Nanobody substitutions against a bacterial four helix bundle protein

The target is a bacterial four helix bundle protein, or possibly one domain of it: MAKFSSFEEIISWQKSRELNKDIYNITNKNSSFSKDFGLRDQIRRSSISISSNIAEGFERETTKEFIRFLYIAKASSGEFRSQLYLAFDLDYMTKDEFSKLNLKVNEVSKLISGLIIYLNSTL

The starting nanobody, numbered sequentially along its chain, is: QVQLQESGGGLVQPGGSLRLSCAASGTGGILDIMGWYRQAPGKERELVASILRRGNTNYAESVEGRFTISRDNVKNTLYLQMNSLKPEDTAMYYCRDFVYNSWGQGTQVTVSS

Modelled complex:
Amino acid sequence: MAKFSSFEEIISWQKSRELNKDIYNITNKNSSFSKDFGLRDQIRRSSISISSNIAEGFERETTKEFIRFLYIAKASSGEFRSQLYLAFDLDYMTKDEFSKLNLKVNEVSKLISGLIIYLNSTL
Amino acid sequence: QVQLQESGGGLVQPGGSLRLSCAASGTGGILDIMGWYRQAPGKERELVASILRRGNTNYAESVEGRFTISRDNVKNTLYLQMNSLKPEDTAMYYCRDFVYNSWGQGTQVTVSS
């Protein structure tokens, strides 16, 4: 049984926290992006939802509930990645910025999936 | 992409010991959760032991107290120390990475007199 003492120990949470900081910086840095309130707010929301659902799931009473919230976090990572493509198509970020964020969110998604698979094996 | 290579299997007498190794390569990402599985002839593959990057471990009841899983995060190598081996431990042993869902080719452990 995986024995985390806090959600701060979960690597997917740690990496999603980094992603949150990165997207806030990029959405503030580019003036066109910061003025697109619709996309700016949506991509920030999907990013926060990743880390928030990992943390909330951890605080739930059962492993099955934790898994359910990890699936929600994984879904939010997909939403975020889709929104990254739109931001890139609109020239709201450079190719380097897009590539780095895309790699980070893909890593977060894989870390969440690995944790789900592991937790299921402990039931 | 992660590639996993097991080694250290072999033939051993009951009560003997073996140490399995699994070298991970081909990754620029984090190997968080890793584990050892085994598959005896005619049986399903079963989880034997697992370990987190931070060192937290879990064992199947059948091997607890006899097997010790460990890892070297610098070398990206997973180990399984198997003591007090029984004929029932005879199986192909597989290394697994849960993050990339990668498996090694396996290493045979045979416990017989």

All structures and binding outcomes described here are computed predictions, and none comes from an experiment.

1. The first mutant is I30V, in CDR1, where the nanobody's Ile30 rests against the target's Ile11. Predicted affinity decreases. Valine still reaches Ile11, but with one carbon fewer it probably covers that hydrophobic side chain less well. The starting design remains the running best.

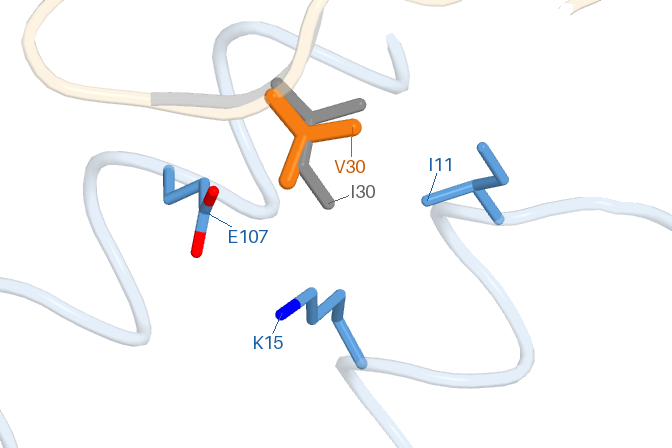
I30V near the target's Ile11, Lys15 and Glu107, with the old side chain in gray, the new one in orange and target residues in blue. These views use one predicted model apiece and draw its polar contacts as dashes; the text goes by what most predictions agree on, which may be fewer bonds.

2. R53P replaces a CDR2 arginine that also leans on the target's Ile11. The substitution is predicted to be advantageous and is carried forward. Proline touches both Ile11 and Phe4, a nonpolar patch that plausibly suits its ring better than a charged side chain. Nearby, the nanobody's Asp32 picks up target Leu111 and its Leu52 picks up Lys3 and Tyr118, while its Ile30 leaves Ile11.

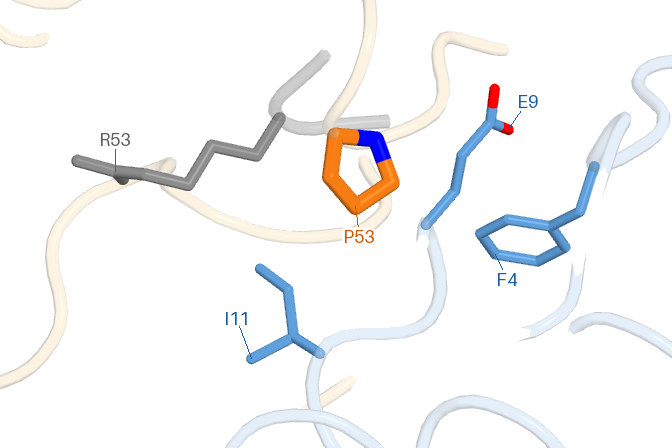
R53P with the target's Phe4, Glu9 and Ile11.

3. Asn58 in CDR2 lies against the target's Met1 and Ala2 and hydrogen bonds to the backbone of both. With N58R, predicted affinity is essentially unchanged. Arginine loses the hydrogen bonds but still touches both residues and extends to target Thr122, so the loss and gain may cancel. The running best keeps Asn58.

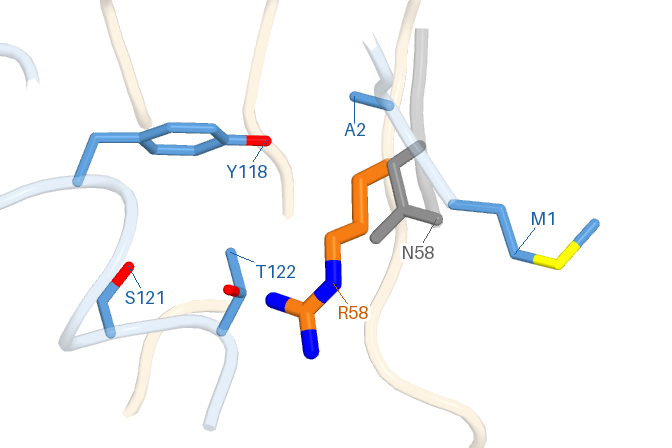
N58R with the target's Met1, Ala2, Tyr118, Ser121 and Thr122.

4. Next comes P53Y/N58R/R96Y. Pro53 touches the target's Phe4 and Ile11, Asn58 holds its N-terminus, and Arg96 in CDR3 only grazes its Ile117. Predicted affinity increases, and all three substitutions enter the running best. Tyr53 lies on Ile11, Arg58 lies on Thr122, and Tyr96 remains peripheral. The nanobody's Ser50 loses its hydrogen bond to target Tyr118, and its Leu52 leaves Ala2 and Lys3. These contacts do not explain the gain. N58R was neutral alone, but neither tyrosine can be credited individually.

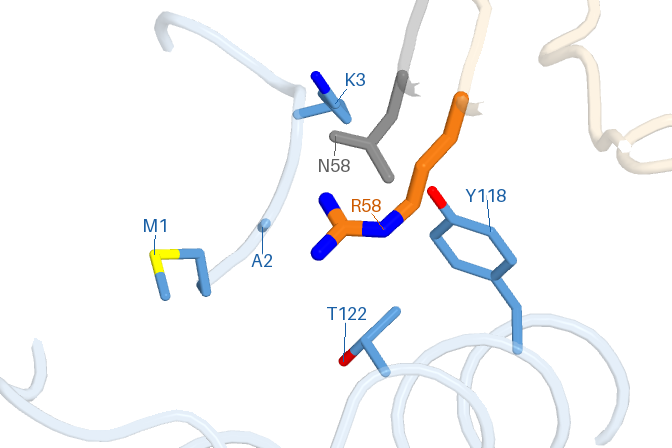
N58R in the triple mutant, with the target's Met1, Ala2, Lys3, Tyr118 and Thr122.

5. F98Y adds a hydroxyl to the CDR3 ring that covers the target's Gly114, Ile117 and Tyr118. It is predicted to be tolerated, with no clear gain, so Phe98 stays. Tyrosine covers the same residues, suggesting that the ring is what counts. Elsewhere, the backbone of nanobody Ile30 gains a hydrogen bond to target Glu107, and nanobody Arg54 loses its salt bridge to Glu9.

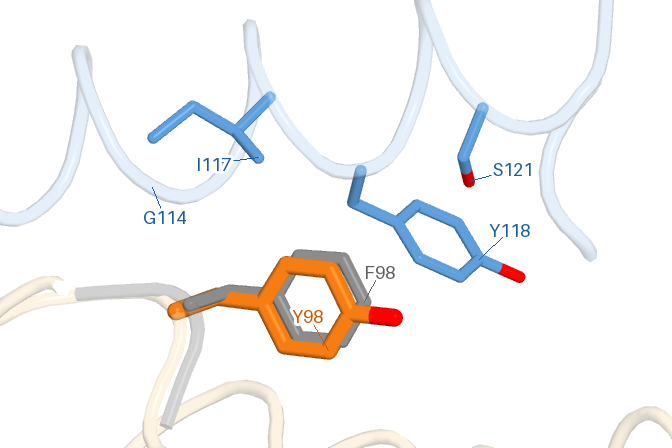
F98Y with the target's Gly114, Ile117, Tyr118 and Ser121.

6. R58I changes the CDR2 arginine that reaches the target's Thr122. Predicted affinity decreases sharply, and the running best stands. The mutant cannot be placed reliably on the target, so its contacts are unknown. Since asparagine and arginine both serve here, the position may need a polar side chain or object to branching close to the backbone.

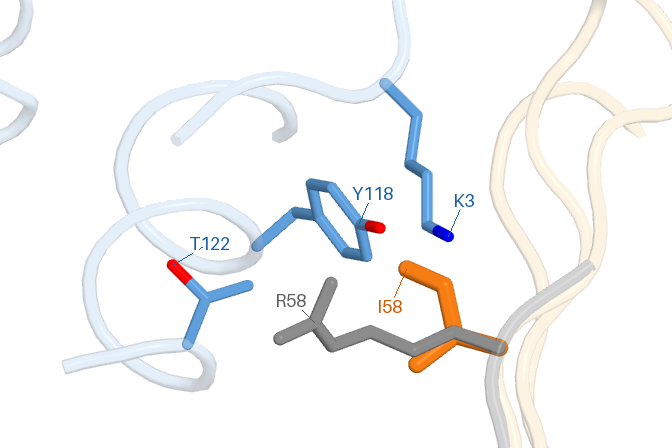
R58I laid onto the earlier design's pose, with the target's Lys3, Tyr118 and Thr122.

7. In Y53W/Y100Q/N101L, the outgoing Tyr53 touches the target's Ile11, Tyr100 in CDR3 lies along its Lys110, and Asn101 has no consistent partner. The combination is predicted to be very damaging and is dropped. The nanobody shifts, and its Arg54 loses the salt bridge to target Glu9. Trp53 keeps Ile11, but Gln100 only brushes Lys110 and Leu101 scarcely reaches Ile117. Extra bulk at 53 or loss of the ring at 100 could be responsible.

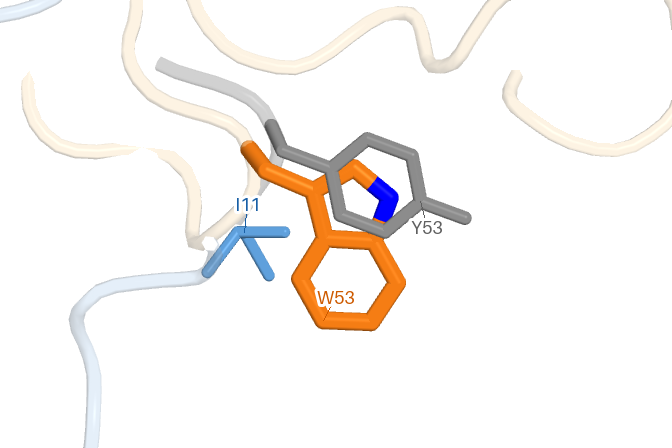
Y53W with the target's Ile11.

8. G29R/D32M/N56D alters CDR1 and CDR2 together. Asp32 sits against the target's Ile11 and Leu111, while Gly29 and Asn56 lightly touch its Glu107 and Lys3, respectively. A large decrease in predicted affinity follows, and none is kept. No dependable binding mode emerges. Losing the flexibility of glycine could disturb CDR1, but the three effects cannot be separated.

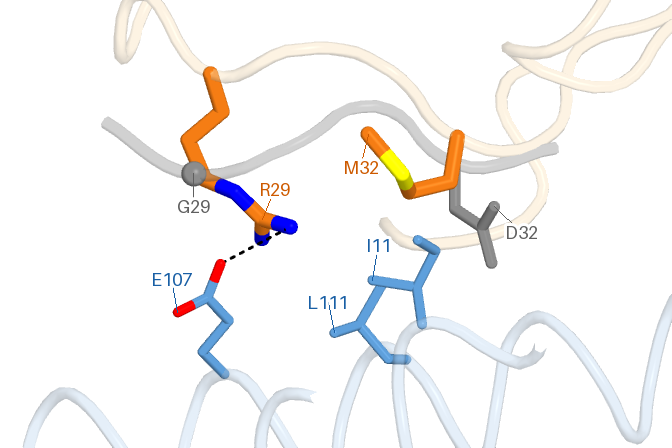
D32M and G29R with the target's Ile11, Glu107 and Leu111.

9. The next mutant is I30T/D32F/R54Y. Ile30 skims the target's Ile11, Lys15, Glu107 and Leu111, Asp32 meets Ile11 and Leu111, and Arg54 in CDR2 pairs with Glu9. This set is predicted to be damaging, so the running best is unchanged. Thr30 contacts Ile11, Phe32 contacts Phe4 and Ile11, and Tyr54 only brushes Glu9, Ile11 and Gln14. The nanobody's Asn56 gains a hydrogen bond to the target's Lys3 backbone. Shortening residue 30 was also costly in I30V, although any of the three could contribute.

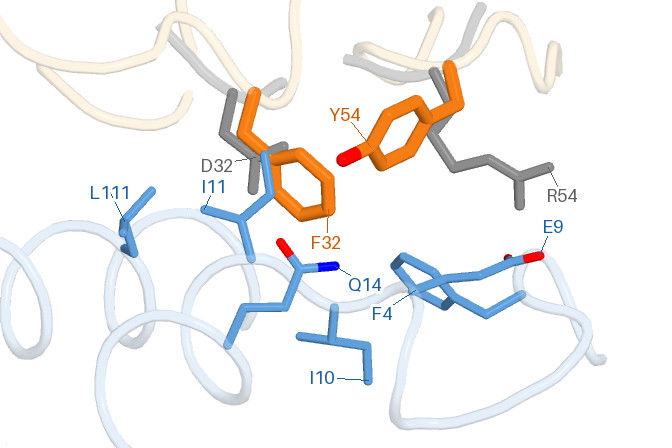
D32F and R54Y with the target's Phe4, Glu9, Ile10, Ile11, Gln14 and Leu111.

10. Ile33 in CDR1 sits against the target's Leu115 and Tyr118, and I33W greatly enlarges it. Predicted affinity decreases steeply, so isoleucine stays. The mutant has no trustworthy position on the target. Most likely the indole is too large for the space beside this helix.

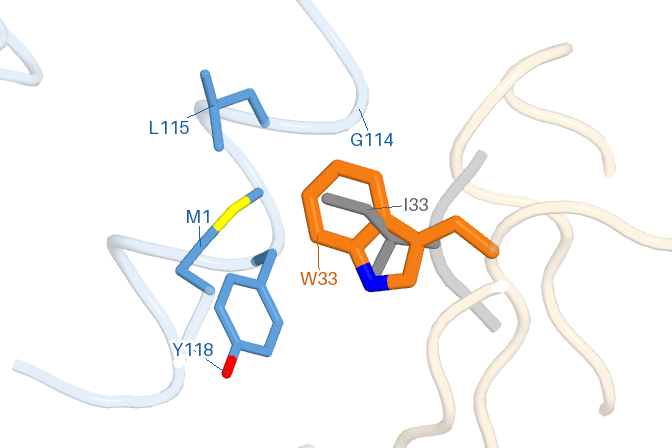
I33W with the target's Met1, Gly114, Leu115 and Tyr118.

11. S50V replaces a small, polar CDR2 residue that touches the target's Tyr118. The substitution is predicted to be damaging and is left behind. Valine keeps that contact, and the nanobody's Asn56 and the backbone of its Thr57 gain hydrogen bonds to the target backbone at Lys3 and Ala2, respectively. The contacts give no clear reason for the loss, though valine may crowd the tyrosine.

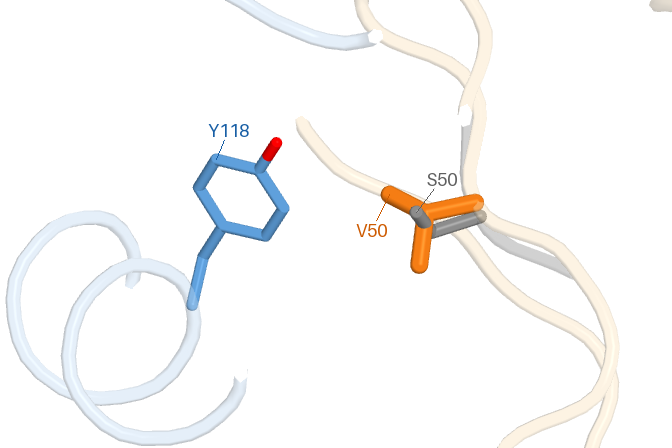
S50V with the target's Tyr118.

12. F98I puts a branched aliphatic side chain in place of the ring over the target's Gly114, Ile117 and Tyr118. It is predicted to be severely damaging, and Phe98 is retained. No reliable complex is obtained. A glycine leaves a shallow hollow on a helix, which phenylalanine or tyrosine can presumably cover far better than isoleucine.

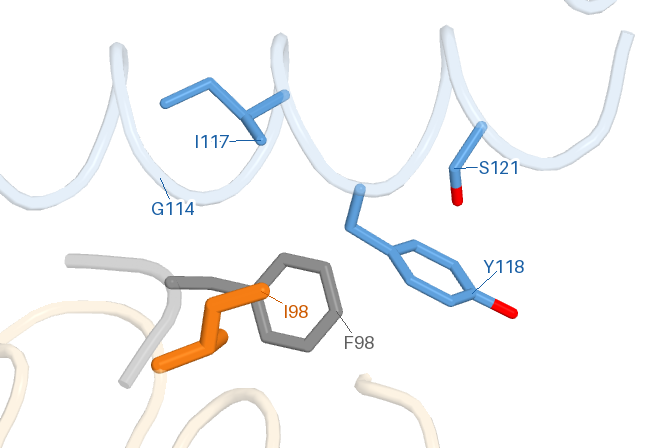
F98I with the target's Gly114, Ile117, Tyr118 and Ser121.

13. R54S shortens the CDR2 arginine that lies against the target's Glu9 and forms a salt bridge with it. Predicted affinity increases, and this mutant becomes the running best. Ser54 has no persistent target contact, but the nanobody's Asn56 gains a hydrogen bond to the target's Lys3 backbone. The salt bridge may have been worth little, and a small residue may let the loop settle more comfortably.

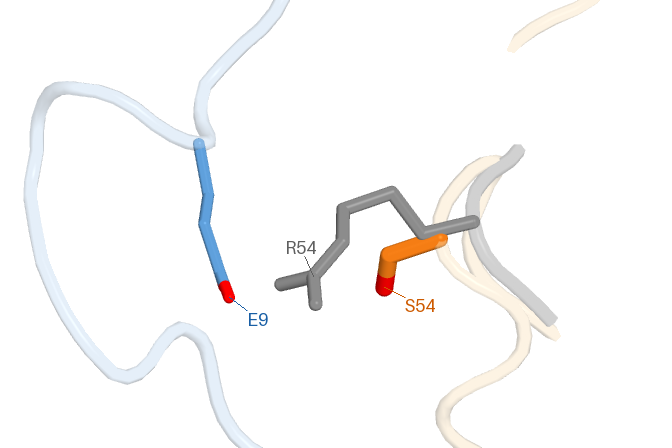
R54S with the target's Glu9.

14. N56I replaces the asparagine now hydrogen bonded to the target's Lys3 backbone. It is predicted to be advantageous and joins the running best. Isoleucine gives up the bond and nestles against Lys3 and Phe4. Burying the lysine's aliphatic stem and part of the phenyl ring probably repays more than the polar contact did.

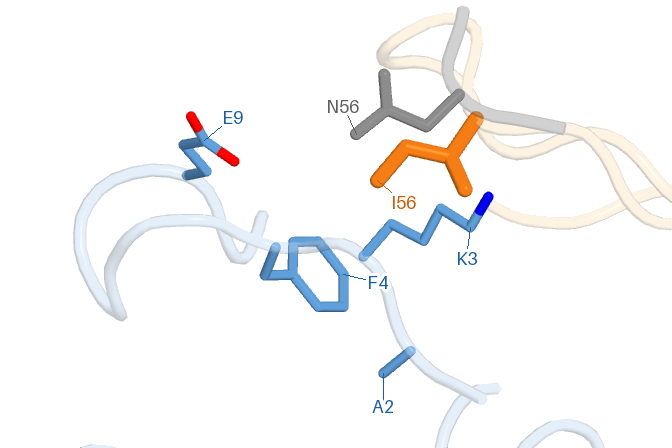
N56I with the target's Ala2, Lys3, Phe4 and Glu9.

15. F98M offers a flexible side chain in place of the CDR3 ring on the target's Gly114, Ile117 and Tyr118. Predicted affinity decreases, and the running best keeps phenylalanine. Methionine touches all three residues, and the nanobody's Ile33 now reaches Gly114 too. It probably adapts to the hollow better than isoleucine does, but lacks the broad, rigid face of an aromatic ring.

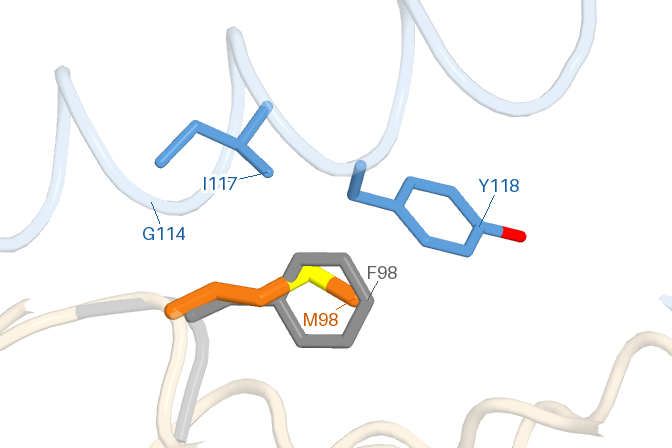
F98M with the target's Gly114, Ile117 and Tyr118.

16. With I56Q, an amide replaces the isoleucine resting on the target's Lys3 and Phe4. This is predicted to be damaging, so Ile56 stays. Glutamine restores the hydrogen bond to the Lys3 backbone but loses the packing, and the backbone of nanobody Ile30 loses a hydrogen bond to target Glu107. Both amides fare worse than isoleucine, which points to a preference for nonpolar contact here.

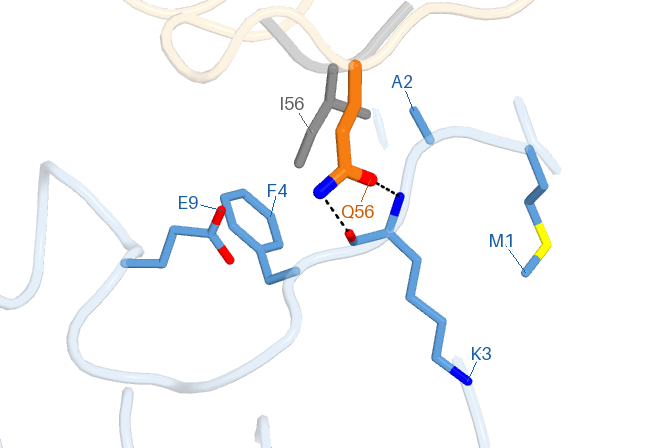
I56Q with the target's Met1, Ala2, Lys3, Phe4 and Glu9.

17. V99D introduces a charge in CDR3, where Val99 touches the target's Lys110 and Leu111. It is predicted to be tolerated but does not displace the running best. Aspartate keeps Lys110 and loses Leu111, while the nanobody's Tyr96 and Asn101 settle against target Ile117. Those contacts, and perhaps attraction to the lysine, may offset the loss, although no salt bridge appears.

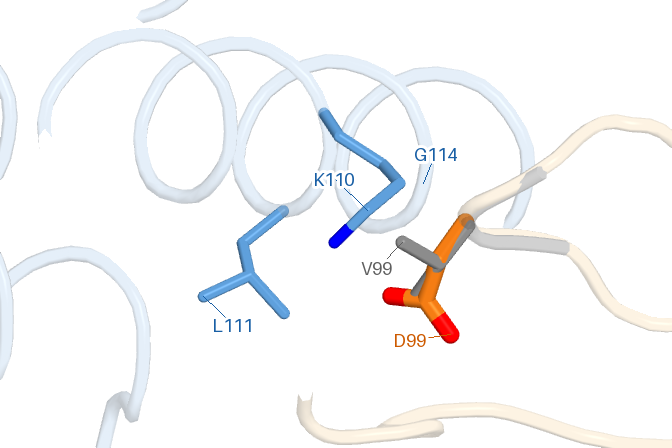
V99D with the target's Lys110, Leu111 and Gly114.

18. V99Y places a ring at the same site, where valine meets the target's Lys110 and Leu111. Here predicted affinity decreases greatly, and Val99 remains. Tyrosine touches both and adds Glu107, but the nanobody loses its Ile30 backbone bond to Glu107, its Ile56 contact with Phe4 and its Tyr100 contact with Lys110. As the smaller aspartate is accepted, bulk is the likely problem.

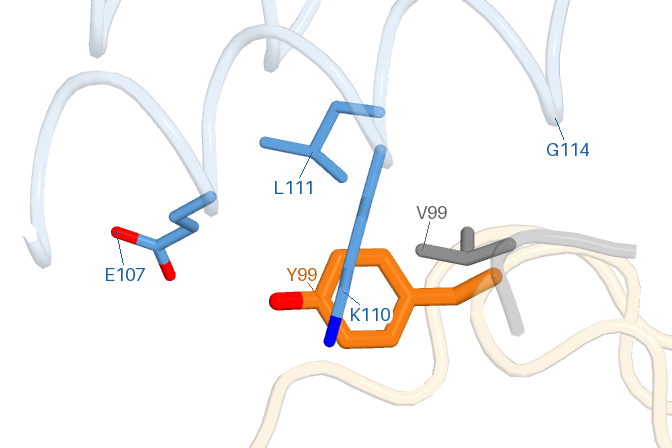
V99Y with the target's Glu107, Lys110, Leu111 and Gly114.

19. L52F enlarges the CDR2 leucine that contacts the target's Phe4 and Tyr118. The substitution is predicted to be advantageous and is kept. Phenylalanine holds both contacts and adds Leu115, while the nanobody's Ile30 again rests on target Ile11. The ring probably fills this aromatic, hydrophobic space more completely.

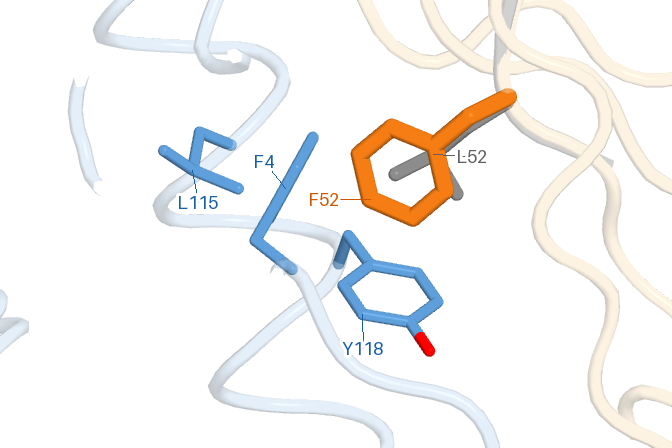
L52F with the target's Phe4, Leu115 and Tyr118.

The best design overall carries L52F/R53Y/R54S/N56I/N58R/R96Y, with a confidently modelled interface and much higher predicted affinity than the start: QVQLQESGGGLVQPGGSLRLSCAASGTGGILDIMGWYRQAPGKERELVASIFYSGITRYAESVEGRFTISRDNVKNTLYLQMNSLKPEDTAMYYCYDFVYNSWGQGTQVTVSS

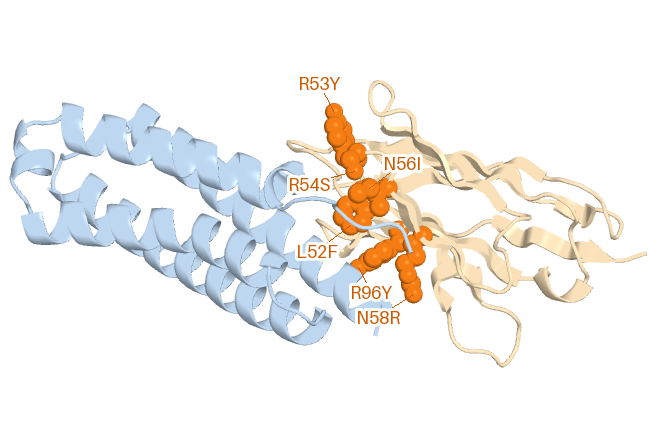
The final complex, with the target in pale blue, the nanobody in pale orange and side chains that differ from the start as orange spheres.

Against this target, the predictions favor closely fitted nonpolar contact with two regions: the N-terminal stretch through Ile11, and the helix from Lys110 to Thr122. On the nanobody, they favor phenylalanine or tyrosine at 98 over the target's Gly114, Ile117 and Tyr118, and phenylalanine at 52 among its Phe4, Leu115 and Tyr118. Isoleucine suits nanobody position 56 against target Lys3 and Phe4, position 33 against Leu115 and Tyr118, and position 30 against Ile11. The nanobody's Asp32 and Tyr53 also meet Ile11, and its Tyr100 covers Lys110, although their individual contributions are not isolated.

Elsewhere on the nanobody, the predictions favor serine at 50 and 54, a compact valine or aspartate at 99, and arginine or asparagine at 58. They disfavor large rings at 33 and 99, aliphatic replacements at 98, valine at 30 or 50, and isoleucine at 58. Neither the salt bridge to the target's Glu9 nor the hydrogen bond to its Lys3 backbone needs preserving, since predicted affinity increases as each is given up.